Refining a minibinder against an archaeal DUF424 family protein

The surface this minibinder covers is made mostly of β-strands, with helical and loop residues alongside. It belongs to a DUF424 family protein from Archaea, and it offers a mix of hydrophobic side chains, polar groups and exposed backbone.

Target sequence: MISVKVYCKGANVLVAACDSELLGKKFIKGKLCLDIGSFYDGKKVNEKTFLEHLANATSANLVGEKTISTAVKAGFISKESVIKIQRIPYAIMVRV

Starting binder, 85 residues: SKAKREAISKIENFFSKVEERDEFSITAFKELIVELMKLVDSPEFIASLAQFEKDALLKGLSPKEMKKEMDEKIPELEKILGLNN

Computed backbone of the complex, before any changes:
């Protein structure tokens, strides 16, 4: 399952999504830290529903192998935009 | 446009802390972005911040380099918000 939390204000639609098993974990790479906390903790959905949210997003914050591979396969992000933090893939999608 | 100046001030304060701590929290920056969405209704402004983070992470910028590049970006952000300074 993928956890999806949507933040809407006016024309801004920000999607925070992660593999649900990553919730509550923290990852550090040098001076970067990534805390998979309440920002990502939303509705647990399948890949189809995740992609529907992503299609409506003006930006997105994506964490985890399932979340990232699903978004890459569907063409929302490129493999080159993915970074690894302790082997966990992370990517930002911007669509304006 | 008190809210727009507040938005710029919050960014400046965040990156002052990034420089001071020599650490960048991805999640804390995202929480800042959500807060800024409440202050200003500008998709271009929010997208510019997201793009800044994306570029900075892909380039592997240090926290101090992020602070420096954000300082250089502030005039562009002010222009997007329509501020005269």
């Amino acid at each position: 399952m993928i956890s999806v939390k949507v933040y809407c204000k006016g024309a801004n639609v920000l999607v925070a999504a992660c593999d649900s098993e990553l919730l509550g974990k923290k990852f550090i790479k040098g001076k970067l830290c990534l805390d998979i906390g309440s920002f990502y903790d939303g509705k647990k959905v399948n890949e189809k529903t995740f992609l529907e949210h992503l299609a409506n997003a003006t930006s997105a914050n994506l964490v985890g192998e399932k979340t990232i591979s699903t978004a890459v396969k569907a063409g929302f992000i490129s493999k080159e935009s993915v970074i690894k933090i302790q082997r966990i893939p992370y990517a930002i999608m911007v669509r304006v | 446009s008190k809210a727009k100046r507040e938005a710029i001030s919050k960014i400046e304060n965040f990156f002052s802390k990034v420089e001071e701590r020599d650490e960048f929290s991805i999640t804390a920056f995202k929480e800042l972005i959500v807060e800024l969405m409440k202050l200003v209704d500008s998709p271009e402004f929010i997208a510019s911040l997201a793009q800044f983070e994306k570029d900075a992470l892909l380039k592997g910028l240090s926290p101090k380099e992020m602070k420096k590049e954000m300082d250089e970006k502030i005039p562009e952000l002010e222009k997007i918000l329509g501020l005269n300074n």

All structures here are computed models, and the effects on binding are estimates that no experiment has tested.

At the start, binder Phe24 and Ile26 form backbone hydrogen bonds along the target's Lys31–Cys33 stretch. The binder's second helix runs past target Phe39 and Tyr7, while its third lies against target Ile83, Tyr90 and Ile92. Each trial alters the working design, meaning the best one so far, and is compared with it.

Trial 1. F24I leaves predicted affinity about the same. In the loop before the binder's second helix, isoleucine keeps phenylalanine's backbone hydrogen bonds to target Lys31 and Cys33 and still rests against Leu32. An aromatic ring appears unnecessary for these contacts. The starting sequence remains the working design.

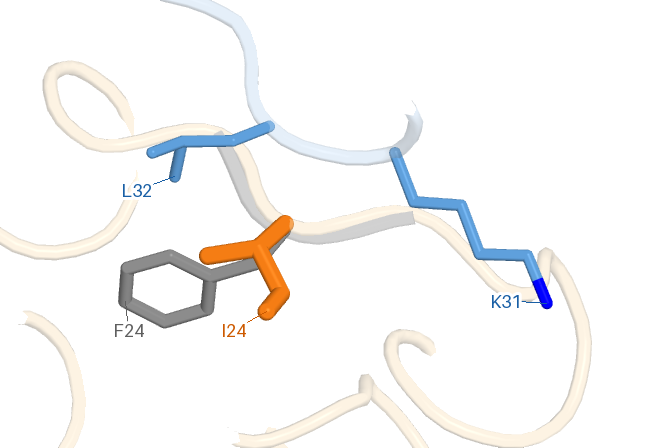
F24I beside target Lys31 and Leu32, with the old side chain in gray, the new one in orange and target residues in blue. Dashes in these pictures mark polar contacts in a single prediction; a bond that most other predictions lack is treated as absent in the text.

Trial 2. E53Y brings a large predicted loss. Glu53, in the binder's third helix, lies against target Ile92. Tyrosine keeps that contact and adds packing and a hydrogen bond with target Tyr90. Elsewhere, binder Asp41 gains a hydrogen bond to the backbone of target Ala11, and binder Met37 leaves target Cys8. These contacts do not explain so large a drop, though the bulky ring may be hard to accommodate. Glutamate stays.

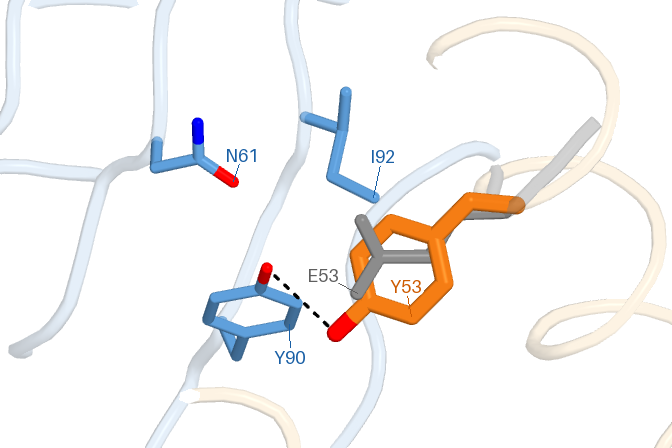
E53Y with target Asn61, Tyr90 and Ile92.

Trial 3. T27V and L57F together underperform in silico. In the binder's second helix, valine still touches target Asp35 but lacks the hydroxyl to hydrogen-bond to its backbone. In the third helix, phenylalanine keeps leucine's contacts with target Leu32, Ile83 and Tyr90 and adds Ile92, while binder Lys30 gains a hydrogen bond to target Tyr90. The lost bond or the larger ring could be responsible, and neither substitution is kept.

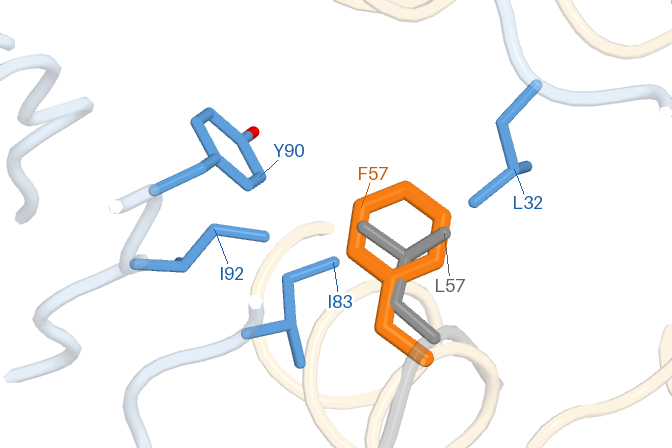
L57F among target Leu32, Ile83, Tyr90 and Ile92.

Trial 4. Q51I has a neutral predicted effect. Gln51, in the binder's third helix, only grazes target Val94, whereas isoleucine packs against it. Binder Glu53 also picks up a hydrogen bond to target Tyr90. Pairing hydrophobic side chains is chemically reasonable, but it brings no clear advantage here, and the working design is unchanged.

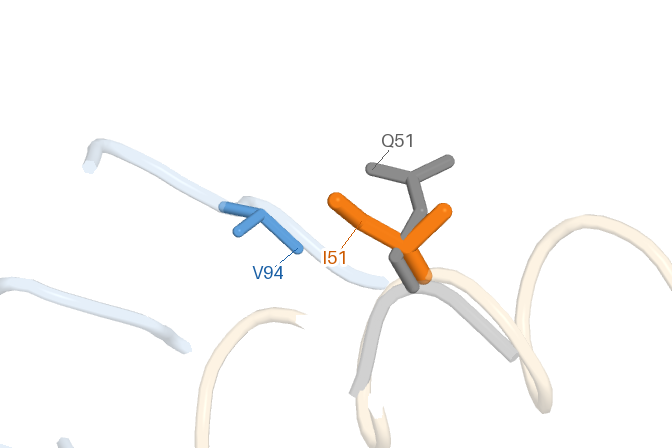
Q51I next to target Val94.

Trial 5. With F24Y and A50V, predicted affinity increases. Tyrosine preserves the binder loop's backbone bonds to target Lys31 and Cys33 and its contact with Leu32. In the third helix, alanine scarcely reaches target Ser59, Ile92 and Val94, while valine settles against Ser59 and Val94. Better filling of that space is a plausible cause, although neither substitution is tested alone. Both enter the working design.

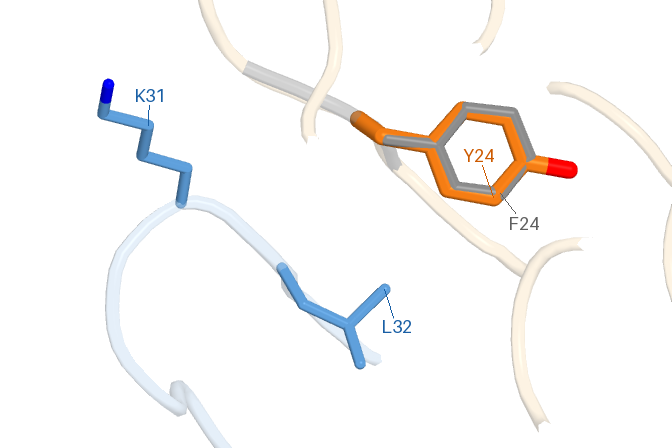
F24Y alongside target Lys31 and Leu32.

Trial 6. K38E makes little difference to predicted affinity. Lys38, in the binder's second helix, has no consistent contact with the target, and glutamate forms a salt bridge with target Lys9. Surface charge pairs compete with water, which may explain why this one adds so little. The substitution is set aside.

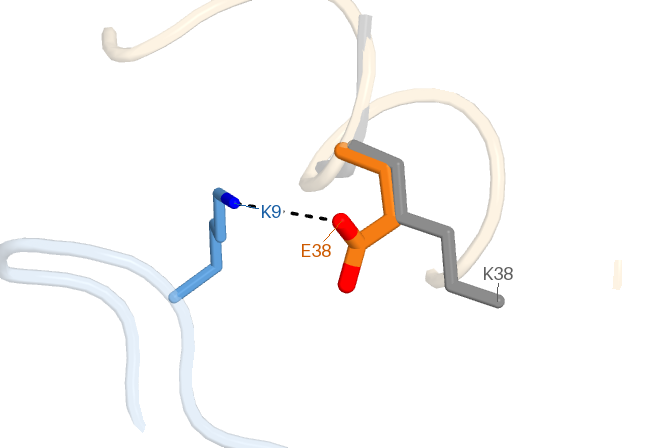
K38E near target Lys9.

Trial 7. A47V performs on a par with the working design in silico. Alanine in the binder's third helix lightly brushes target Val94 and Arg95. Valine makes fuller contact with Val94, and binder Val34 gains contact with target Phe39. As in trial 4, extra packing on target Val94 is not enough for a predicted gain, so alanine remains.

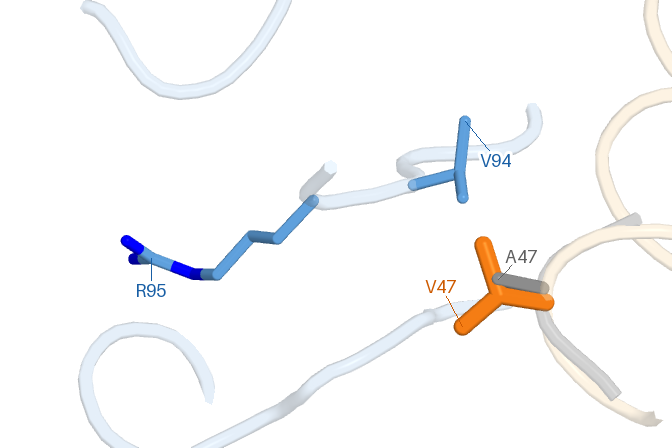
A47V with target Val94 and Arg95.

Trial 8. For I46K, the predicted effect is negative. Ile46, in the binder's third helix, rests on target Asn12. Lysine retains that contact and hydrogen-bonds to target Thr58, Ser59 and the Val13 backbone, while binder Met37 loses touch with target Leu14. The new bonds may not repay the cost of drawing a charge out of water and disturbing hydrophobic packing. Isoleucine is retained.

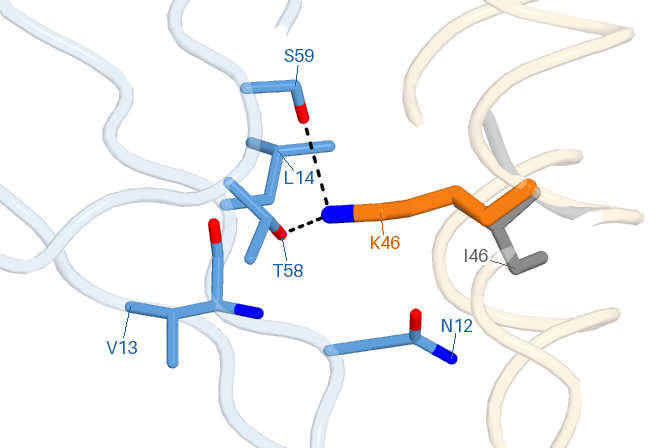
I46K among target Asn12, Val13, Leu14, Thr58 and Ser59.

Trial 9. S25N yields no appreciable predicted gain or loss. Serine, in the loop before the binder's second helix, has only a glancing contact with target Cys33. The longer asparagine packs there and hydrogen-bonds to target Asp35, perhaps merely replacing bonds those groups make with water. It is not carried forward.

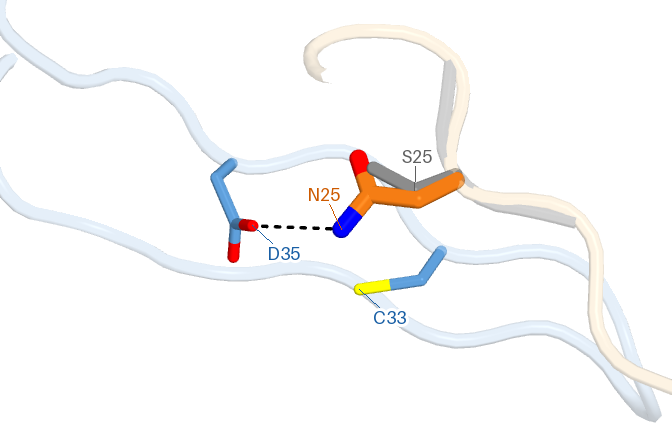
S25N beside target Cys33 and Asp35.

Trial 10. P43R outperforms the working design in silico. Proline, at the start of the binder's third helix, hardly meets target Ala11 and Asn12. Arginine reaches target Thr58 and hydrogen-bonds to the backbone of Arg95 and Val96 at the target's C-terminus. Binder Asp41 also gains a bond to the backbone of target Ala11. The benefit could come from arginine's reach or from releasing proline's constraint on the backbone. P43R is adopted.

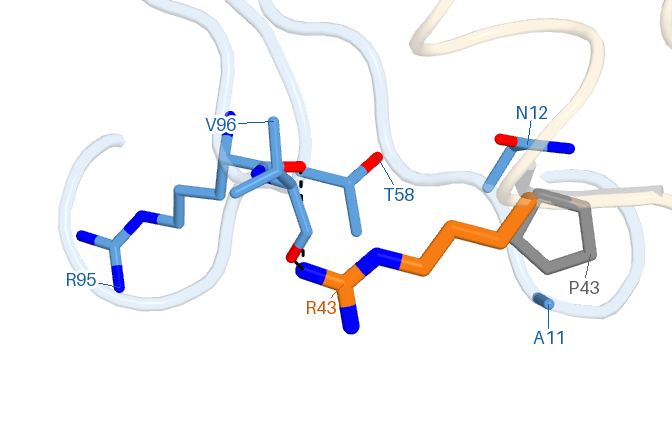
P43R with target Ala11, Asn12, Thr58, Arg95 and Val96.

Trial 11. K38E, now made in the design carrying Arg43, leaves predicted affinity essentially level. The binder's lysine skims target Lys9, and glutamate again packs against it and forms a salt bridge. Swapping like charges for opposite ones thus shows no clear benefit in either background. Lysine stays.

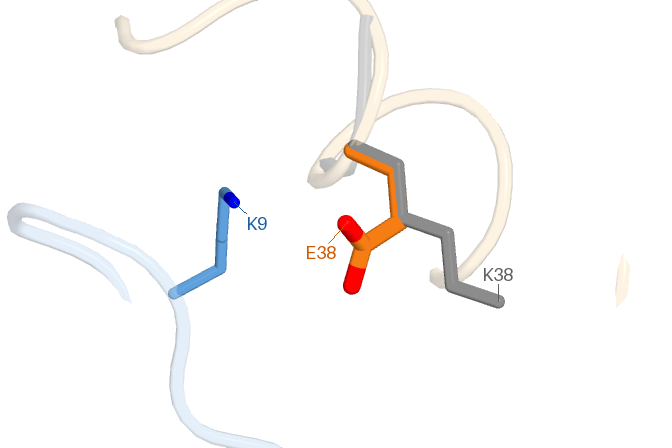
K38E and target Lys9.

Trial 12. T27V with R43S is neutral in silico. Binder Val27 trades threonine's hydrogen bond to the target Asp35 backbone for packing on target Asp35 and Phe39. Binder Ser43 gives up arginine's contacts and only brushes target Ala11 and Asn12. Either valine offsets a loss at position 43, or arginine's bonds matter less than the removal of proline. The pair cannot distinguish these readings, and the working design keeps Thr27 and Arg43.

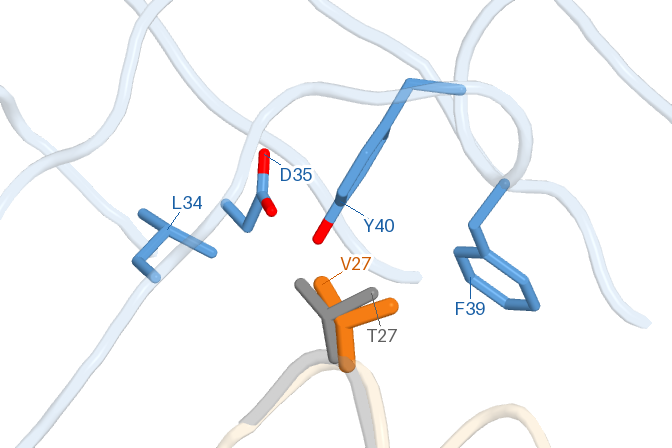
T27V amid target Leu34, Asp35, Phe39 and Tyr40.

Trial 13. After D22S, predicted affinity holds steady. Asp22, in a binder loop, lies against target Lys31 and forms a salt bridge with it, which serine replaces with a hydrogen bond. A neutral polar partner seems to serve this lysine about as well as a charged one. Aspartate remains in place.

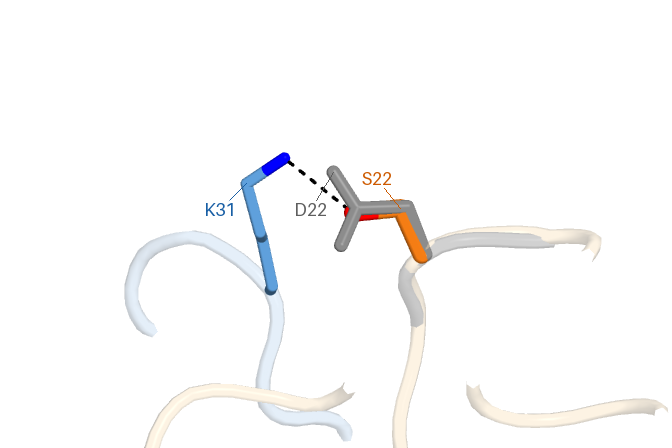
D22S next to target Lys31.

Trial 14. V50L roughly matches the working design in silico. Valine in the binder's third helix sits against target Ser59 and Val94, whereas leucine makes only faint contact with these and with Leu14, Asn61 and Ile92. Binder Val34 and Leu58 gain contacts with target Phe39 and Ile83, respectively, while binder Gln51 loses target Val94. The packing appears to be redistributed without net benefit, and valine is kept.

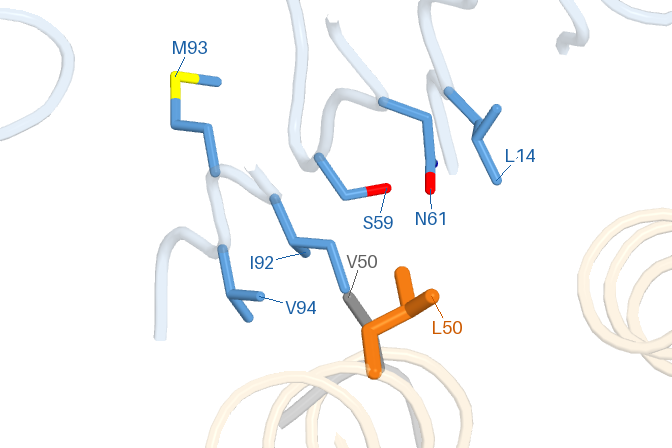
V50L among target Leu14, Ser59, Asn61, Ile92, Met93 and Val94.

Trial 15. K30G produces a predicted gain. Lys30, in the binder's second helix, packs against target Phe39 and Asn61 and hydrogen-bonds to the latter, while glycine barely reaches either. However, binder Thr27 and Glu31 now meet target Phe39, and binder Ser42 gains a backbone hydrogen bond to target Asn12, although binder Met37 loses target Leu14. Removing a long, charged side chain may let its neighbors settle closer, outweighing glycine's usual cost in a helix. K30G joins the working design.

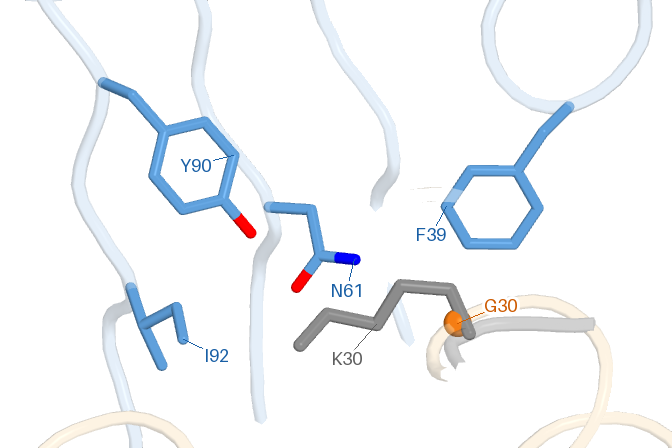
K30G with target Phe39, Asn61, Tyr90 and Ile92.

Trial 16. E31H has little predicted effect. Glutamate and histidine both lean on target Phe39 from the binder's second helix. The contact seems to depend on neither a negative charge nor a ring, and the working design keeps glutamate.

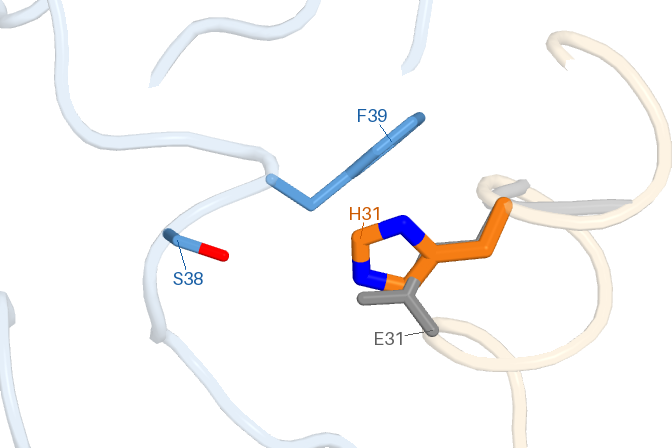
E31H beside target Ser38 and Phe39.

Trial 17. With E53N, predicted affinity is about unchanged. Asparagine maintains the third helix's contact with target Ile92, though binder Ile26, Gln51 and Leu57 lose contact with target Leu32, Val94 and Tyr90, respectively. Taken with trial 2, this suggests that the position can do without its charge but accommodates a large ring poorly. Glutamate is retained.

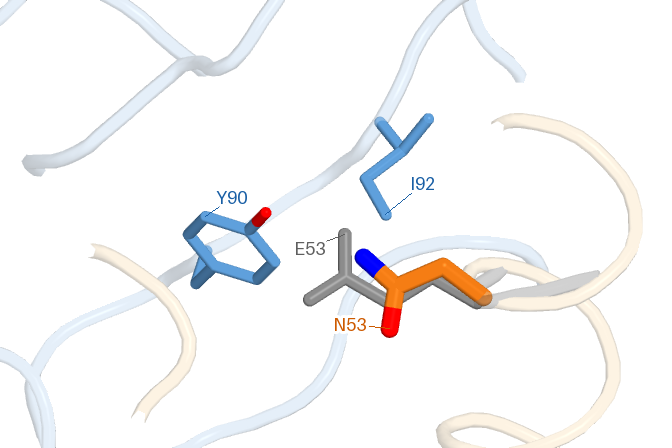
E53N near target Tyr90 and Ile92.

The best design overall is the one from trial 15, carrying F24Y, K30G, P43R and A50V. It outperforms the start by a wide margin in silico, and its interface is modeled with confidence.

Final sequence: SKAKREAISKIENFFSKVEERDEYSITAFGELIVELMKLVDSREFIASLVQFEKDALLKGLSPKEMKKEMDEKIPELEKILGLNN

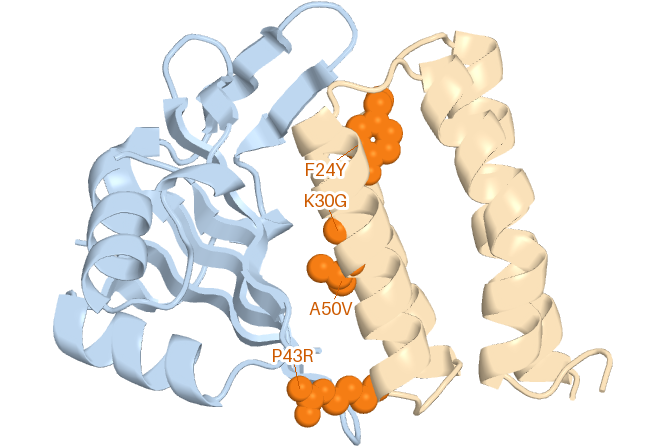
The final complex, with the target in pale blue, the binder in pale orange and side chains that differ from the start as orange spheres.

The predictions favor a binder that pairs with the target's exposed backbone and covers the nearby hydrophobic surface. Binder positions 24 and 26 supply the backbone bonds to target Lys31 and Cys33, with hydrophobic or aromatic side chains resting on Leu32 and Leu34. Binder Ile33, Val34 and Met37 cover the region around target Tyr7 and Leu14, while binder Leu57 meets target Leu32, Ile83 and Tyr90. Most of these positions are never varied alone, so their importance is inferred from their contacts.

Elsewhere on the binder, the models favor glycine over lysine at 30, isoleucine over lysine at 46, and a modest polar side chain at 53. Valine or leucine suits position 50, though valine's predicted gain is seen only together with Tyr24. Arginine is preferred to proline at 43, and serine does about as well there when paired with Val27.

The predictions argue against tyrosine at 53, lysine at 46 and the combination of T27V and L57F. They are largely indifferent to salt bridges with target Lys9 and Lys31, and to further packing on target Val94 from binder positions 47 and 51. On this surface, they appear to favor side chains that let the whole binder sit well, even when that means giving up a direct contact.